Editing a nanobody against phosphonoacetate hydrolase

The target was a bacterial protein annotated as phosphonoacetate hydrolase, possibly a single domain of it. The site was formed mainly by strands and their adjoining loops, and the binder was a nanobody.

Target sequence: MTDDVTKDSNGNILADGDSVTLIKDLKVKGSGGVTLKRGTLVKNIRLTGDTDEIEANVDKVRGLVLRTEFVKKA

Starting nanobody: EVQLQASGGGFVQPGGSLRLSCAASGATSEIDAMGWFRQAPGKEREFVSAITARSPPKHYYADSVKGRFTISRDNSKNTVYLQMNSLRAEDTATYYCAWKSKTYEEVSSIYWGQGTQVTVSS

Computed backbone of the complex, before any changes:
């Protein structure tokens, strides 16, 4: 049951409402394609039940799902 | 494009049960998982449960609903159900059916349907 805890890329525990930063550039699917740059601050994250991912709204992109291996706790 | 149609909400007494249904149509091959989130007045939206589209499926539950709620889907994989047992006042919320897209270039997205009200009150 060690999979019950969501952790960032460094092993820090993540919870609803936390902030994270991206550790690499990530392309968001869609027309025109938006790239979220390394270092972008992502606020008010939400856990999704899958400990390998989080959900957040970033700028105008709603419902974005990020893998925890690509973020670090701010 | 994927369309979601949710149903099954209503009023129920504490300890009671409700079953929510959510049917997906359209580009359903893009669905990686379906599930439920909820939002009570004055609170942030929170995860409730999800089931993956794979065989065999994985089932996910928020800690607050484990043992009381059961997520399932039909053989077509286009309709998911949330059986809610032992309901409590704190389960009162608008429940949103949602689907998660397959991963594209390391990112995916969650999309929300219309909400259905669940009210647990004596």
């Amino acid at each position: 049951m060690t999979d019950d805890v969501t952790k960032d890329s460094n092993g820090n525990i993540l919870a609803d409402g936390d902030s994270v930063t991206l550790i690499k550039d990530l392309k968001v699917k869609g027309s025109g394609g938006v790239t979220l740059k390394r270092g972008t601050l992502v606020k008010n994250i939400r856990l999704t039940g899958d400990t390998d991912e989080i959900e957040a709204n970033v700028d105008k992109v709603r419902g974005l799902v990020l893998r925890t291996e690509f973020v670090k706790k701010a | 494009e994927v369309q979601l149609q949710a149903s099954g909400g209503g009023f129920v007494q504490p300890g009671g049960s409700l079953r929510l249904s959510c049917a997906a149509s359209g580009a359903t091959s893009e669905i990686d998982a379906m599930g439920w989130f909820r939002q009570a007045p004055g609170k942030e939206r929170e995860f409730v449960s999800a089931i993956t589209a794979r065989s065999p499926p994985k089932h996910y539950y928020a800690d607050s609903v484990k043992g009381r709620f059961t997520i399932s889907r039909d053989n077509s994989k286009n309709t998911v159900y949330l059986q809610m047992n032992s309901l409590r006042a704190e389960d009162t919320a608008t429940y949103y059916c949602a689907w998660k897209s397959k991963t594209y270039e390391e990112v995916s997205s969650i999309y929300w349907g219309q909400g259905t009200q669940v009210t647990v009150s004596s």

All structures were computed, and every effect on binding was judged from a predicted interface rather than measured. Residues are numbered sequentially along each chain, without an antibody numbering scheme.

In the starting model, the nanobody's third hypervariable loop, CDR3, made backbone hydrogen bonds to the target's Gly63 and Val65 and touched hydrophobic residues including Leu26 and Leu64. Charged target residues bordered this area, and the nanobody framework rested against Arg46 and Thr48 to Asp50. Every edit lay in CDR3 and was made on the best design so far; residues numbered 100 and above all belong to the nanobody.

The first mutant carried I110D and, according to the prediction, bound far worse than the starting design. Ile110 had rested against the target's Glu55 and Val65 while its backbone bonded to Gly63. The mutant could not be placed reliably on the target, perhaps because aspartate removed hydrophobic surface and brought a negative charge near Glu55. The edit was dropped.

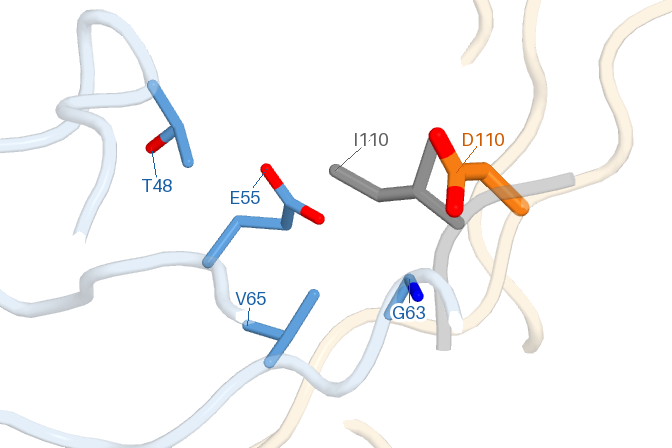
I110D laid onto the earlier design's pose near Thr48, Glu55, Gly63 and Val65, with the old side chain gray, the new one orange and target residues blue. Dashes in these pictures mark polar contacts in a single prediction; the text follows the consensus of the predictions, so the two can differ.

Were the binder to take on E106R, the predicted result would be a loss of binding. Glu106 had formed a salt bridge with the target's Lys24 and touched Phe70. Arginine kept the Phe70 contact and reached Leu26, but put a positive charge beside Lys24. Repulsion probably outweighed the added packing, and glutamate stayed.

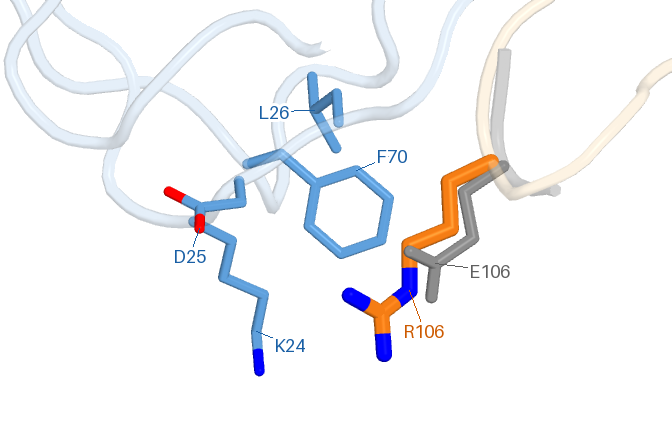
E106R with the target's Lys24, Leu26 and Phe70.

Predicted engagement of the target by the S108A mutant persisted essentially unchanged. Serine and alanine made the same backbone hydrogen bond to the target's Val65, suggesting that the serine hydroxyl contributed little. With nothing gained, serine was retained.

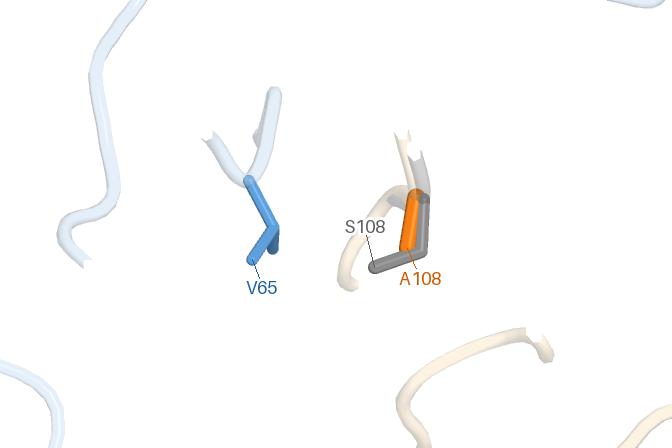
S108A beside the target's Val65.

With S109D applied, predicted binding was greatly reduced. Ser109 had only grazed the target's Gly63, Leu64 and Val65, yet the mutant yielded no trustworthy pose. A short, charged side chain may have been costly to bury there, though no new contacts were available to confirm this. The edit was discarded.

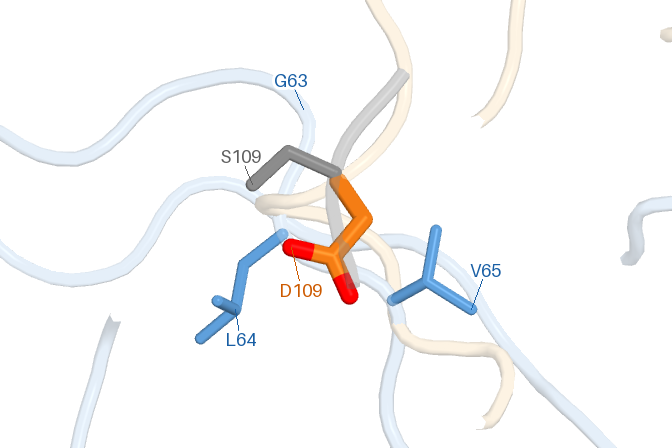
S109D laid onto the earlier design's pose near the target's Gly63, Leu64 and Val65.

The modelled interaction benefited from S109Q. Where serine had made only glancing contact, glutamine hydrogen-bonded to the backbone of the target's Arg62 and lay against Gly63. Its longer, neutral side chain apparently reached surface that serine left unused. This mutant became the best design so far.

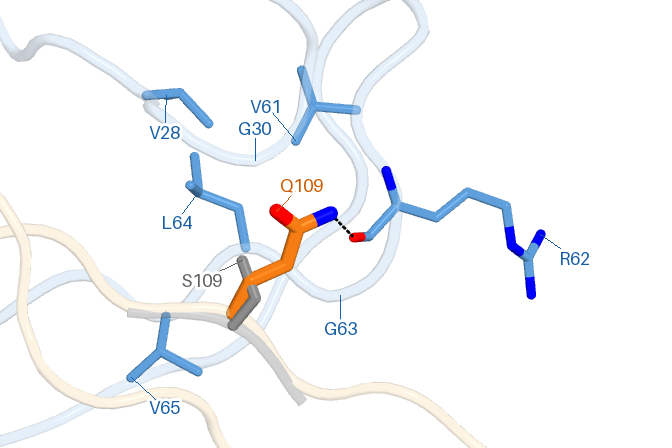
S109Q with the target's Val61, Arg62, Gly63 and Leu64.

The S108P mutant was predicted to bind worse than the best design so far. Proline kept a backbone hydrogen bond to the target's Val65 and also packed against it, but neighbouring contacts shifted. Glu106 lost its salt bridge to Lys24, Tyr104 left Lys29 and Glu105 left Lys27. In exchange, Glu106 touched Lys29, Val107 bonded to the Lys27 backbone and Gln109 met Leu64. The rigid ring probably pushed the loop into a less favorable arrangement, and the edit was dropped.

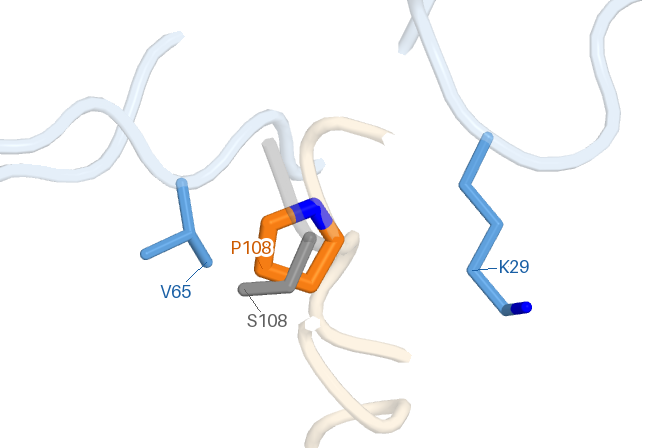
S108P with the target's Lys29 and Val65.

Adopting Y104F produced no appreciable change in computed binding. Phenylalanine lay against the target's Lys29 as tyrosine had, so the aromatic ring seemed sufficient for that contact. Tyrosine was kept.

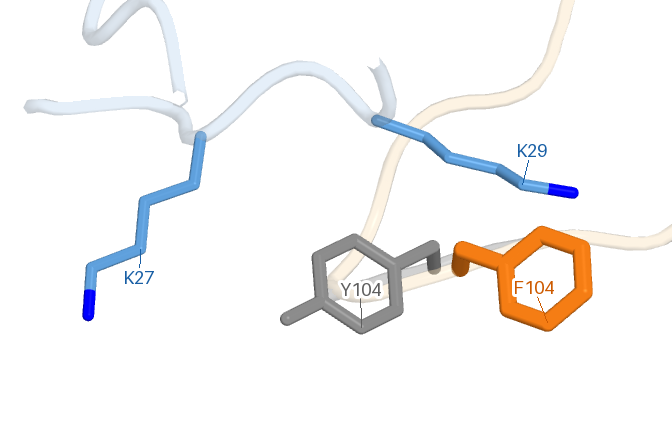
Y104F with the target's Lys27 and Lys29.

Predicted engagement waned sharply with S108I. Serine's backbone bond to the target's Val65 gave way to a model with no dependable binding position. Since alanine had been tolerated, the bulk and branching of isoleucine were likelier causes than the missing hydroxyl. The edit was set aside.

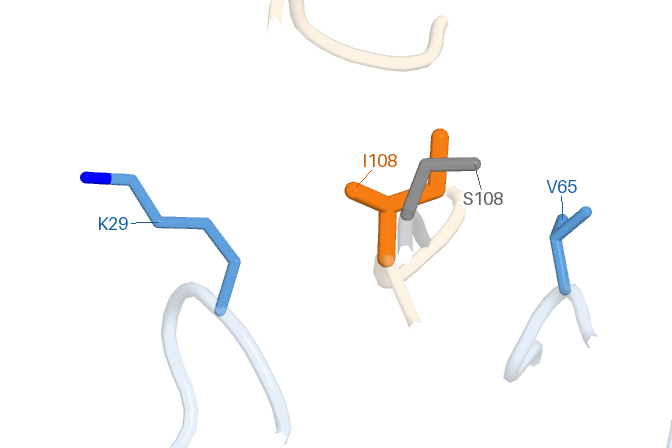
S108I with the target's Lys29 and Val65.

With I110H in place, binding was expected to be reduced. Histidine preserved isoleucine's contacts with the target's Glu55, Val65 and Gly63, and added packing on Thr48 and a hydrogen bond to Glu55. These contacts did not explain the loss. Taken with the aspartate result, it suggested a preference for a nonpolar side chain, and isoleucine remained.

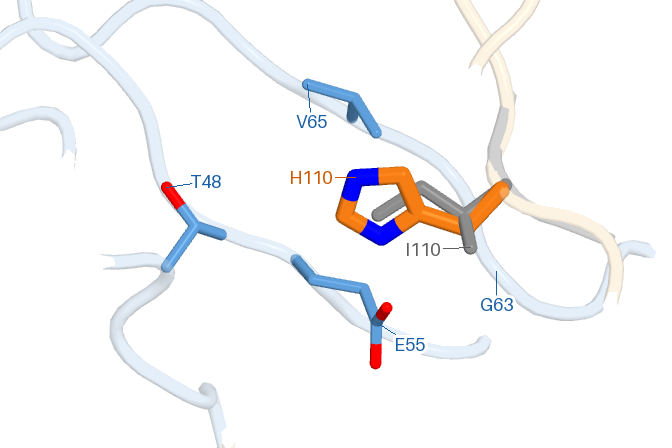
I110H with the target's Thr48, Glu55, Gly63 and Val65.

The predicted interaction improved with T103E. Thr103 had made no consistent contact, whereas glutamate formed a salt bridge with the target's Arg67. Glu105 lost its packing against Lys27, but the new charge pair evidently more than compensated. The edit joined S109Q in the best design so far.

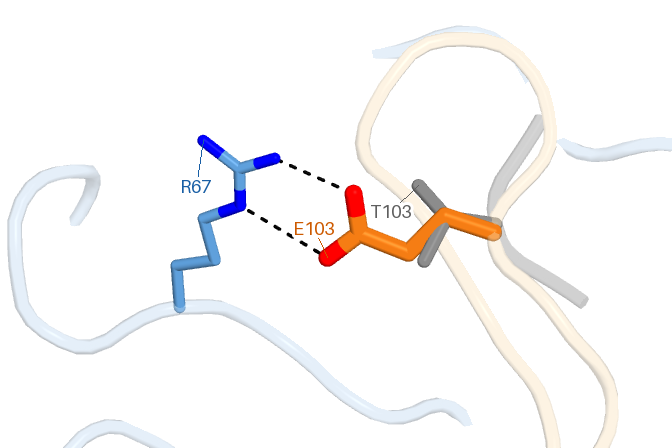
T103E beside the target's Arg67.

According to the prediction, the Q109Y mutant bound better than the best design so far. Glutamine's contacts with the target's Arg62 and Gly63 were replaced by packing against Val28, Lys29, Val61 and Leu64, with a hydrogen bond to the Lys29 backbone. The ring likely suited this largely hydrophobic patch, while the hydroxyl could supply a polar anchor. Tyrosine was carried forward together with Glu103.

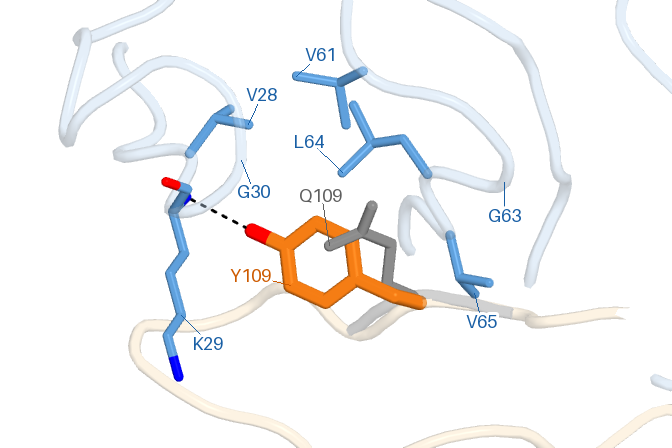
Q109Y with the target's Val28, Lys29, Val61 and Leu64.

Introducing E105D left computed binding about the same. In the best design so far, Glu105 had come to form a salt bridge with the target's Lys27, and the shorter aspartate merely touched that residue. The bridge therefore appeared to add little, although glutamate was retained.

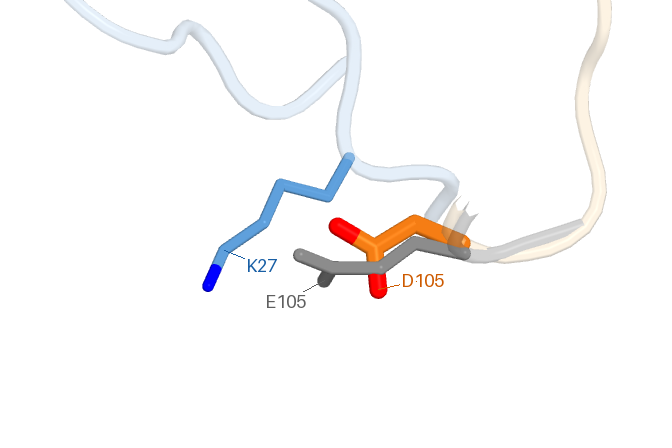
E105D beside the target's Lys27.

Modelled engagement by the Y109N mutant weakened. Asparagine hydrogen-bonded to the backbone at the target's Arg62 and Gly63, but gave up tyrosine's packing against Val28, Lys29, Val61 and Leu64 and its bond to Lys29. Those polar contacts apparently could not replace the ring, so the edit was dropped.

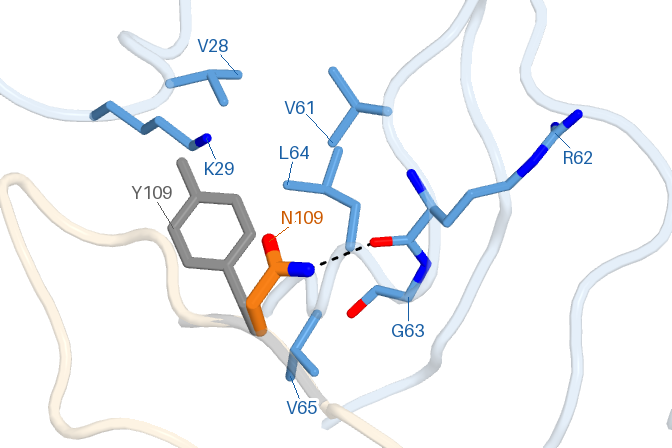
Y109N with the target's Val28, Lys29, Val61, Arg62, Gly63 and Leu64.

With Y109K applied, predicted binding was reduced. Lysine still lay against the target's Val61 and Leu64, but lost tyrosine's contacts with Val28 and Lys29, including the hydrogen bond. A flexible chain probably covered the patch less fully than a ring, and tyrosine stayed.

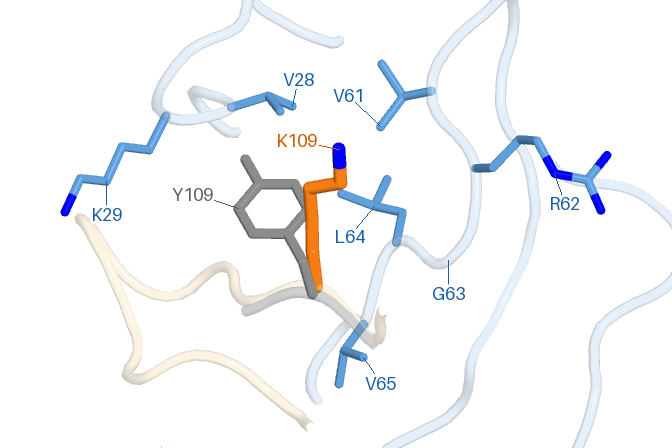
Y109K with the target's Val28, Lys29, Val61 and Leu64.

The computed interaction suffered greatly from S108L. Serine had been bonded through its backbone to the target's Val65, whereas the leucine mutant had no credible docked arrangement. As with isoleucine, the side chain was presumably too large for such a close approach, and it was not kept.

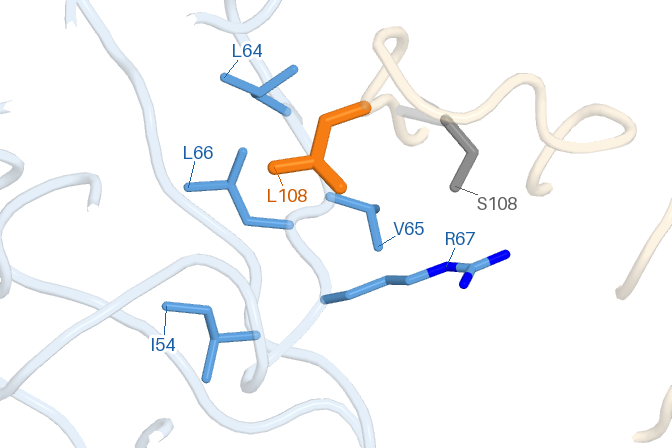
S108L laid onto the earlier design's pose near the target's Ile54, Leu64, Val65, Leu66 and Arg67.

The S108D mutant was predicted to bind far worse than the best design so far. Aspartate kept the backbone bond to the target's Val65 and packed against it, while Glu106 gained contact with Leu26. However, the new carboxylate lay close to the target's Glu53. Repulsion in an already tight space was a plausible cause, and serine remained.

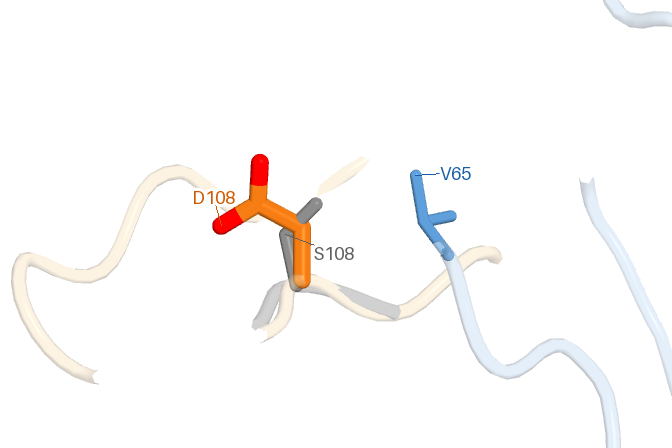
S108D beside the target's Val65.

The best design overall differed from the start by T103E and S109Y, the latter reached by way of glutamine. It was predicted to bind far better than the starting nanobody, with a confidently modelled interface.

Final nanobody: EVQLQASGGGFVQPGGSLRLSCAASGATSEIDAMGWFRQAPGKEREFVSAITARSPPKHYYADSVKGRFTISRDNSKNTVYLQMNSLRAEDTATYYCAWKSKEYEEVSYIYWGQGTQVTVSS

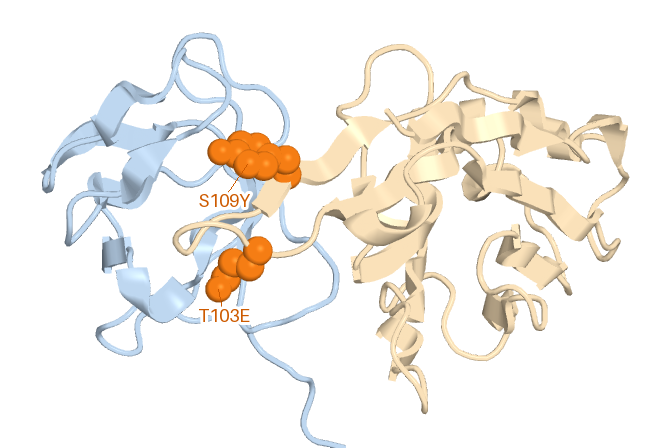
The whole final complex, with the target pale blue, the binder pale orange and the side chains that differ from the start shown as orange spheres.

For this target, the predictions favored a CDR3 whose backbone paired with Val65 and Gly63 through binder positions 108 and 110. Position 108 needed a small, neutral side chain, serine or alanine, and position 110 did best with nonpolar isoleucine. Between them, position 109 favored tyrosine, which covered the patch formed by the target's Val28, Lys29, Val61 and Leu64 and bonded to the Lys29 backbone. Around this core, the predictions favored glutamate at 103 and 106, facing the target's Arg67 and Lys24, while 104 accepted either aromatic residue tried and 105 either acid. Lys100, Val107 and the framework contacts also belonged to the interface but were never varied. The changes to avoid were bulk or proline at 108, aspartate anywhere from 108 to 110, histidine at 110, asparagine or lysine in place of Tyr109, and a positive charge opposite the target's Lys24.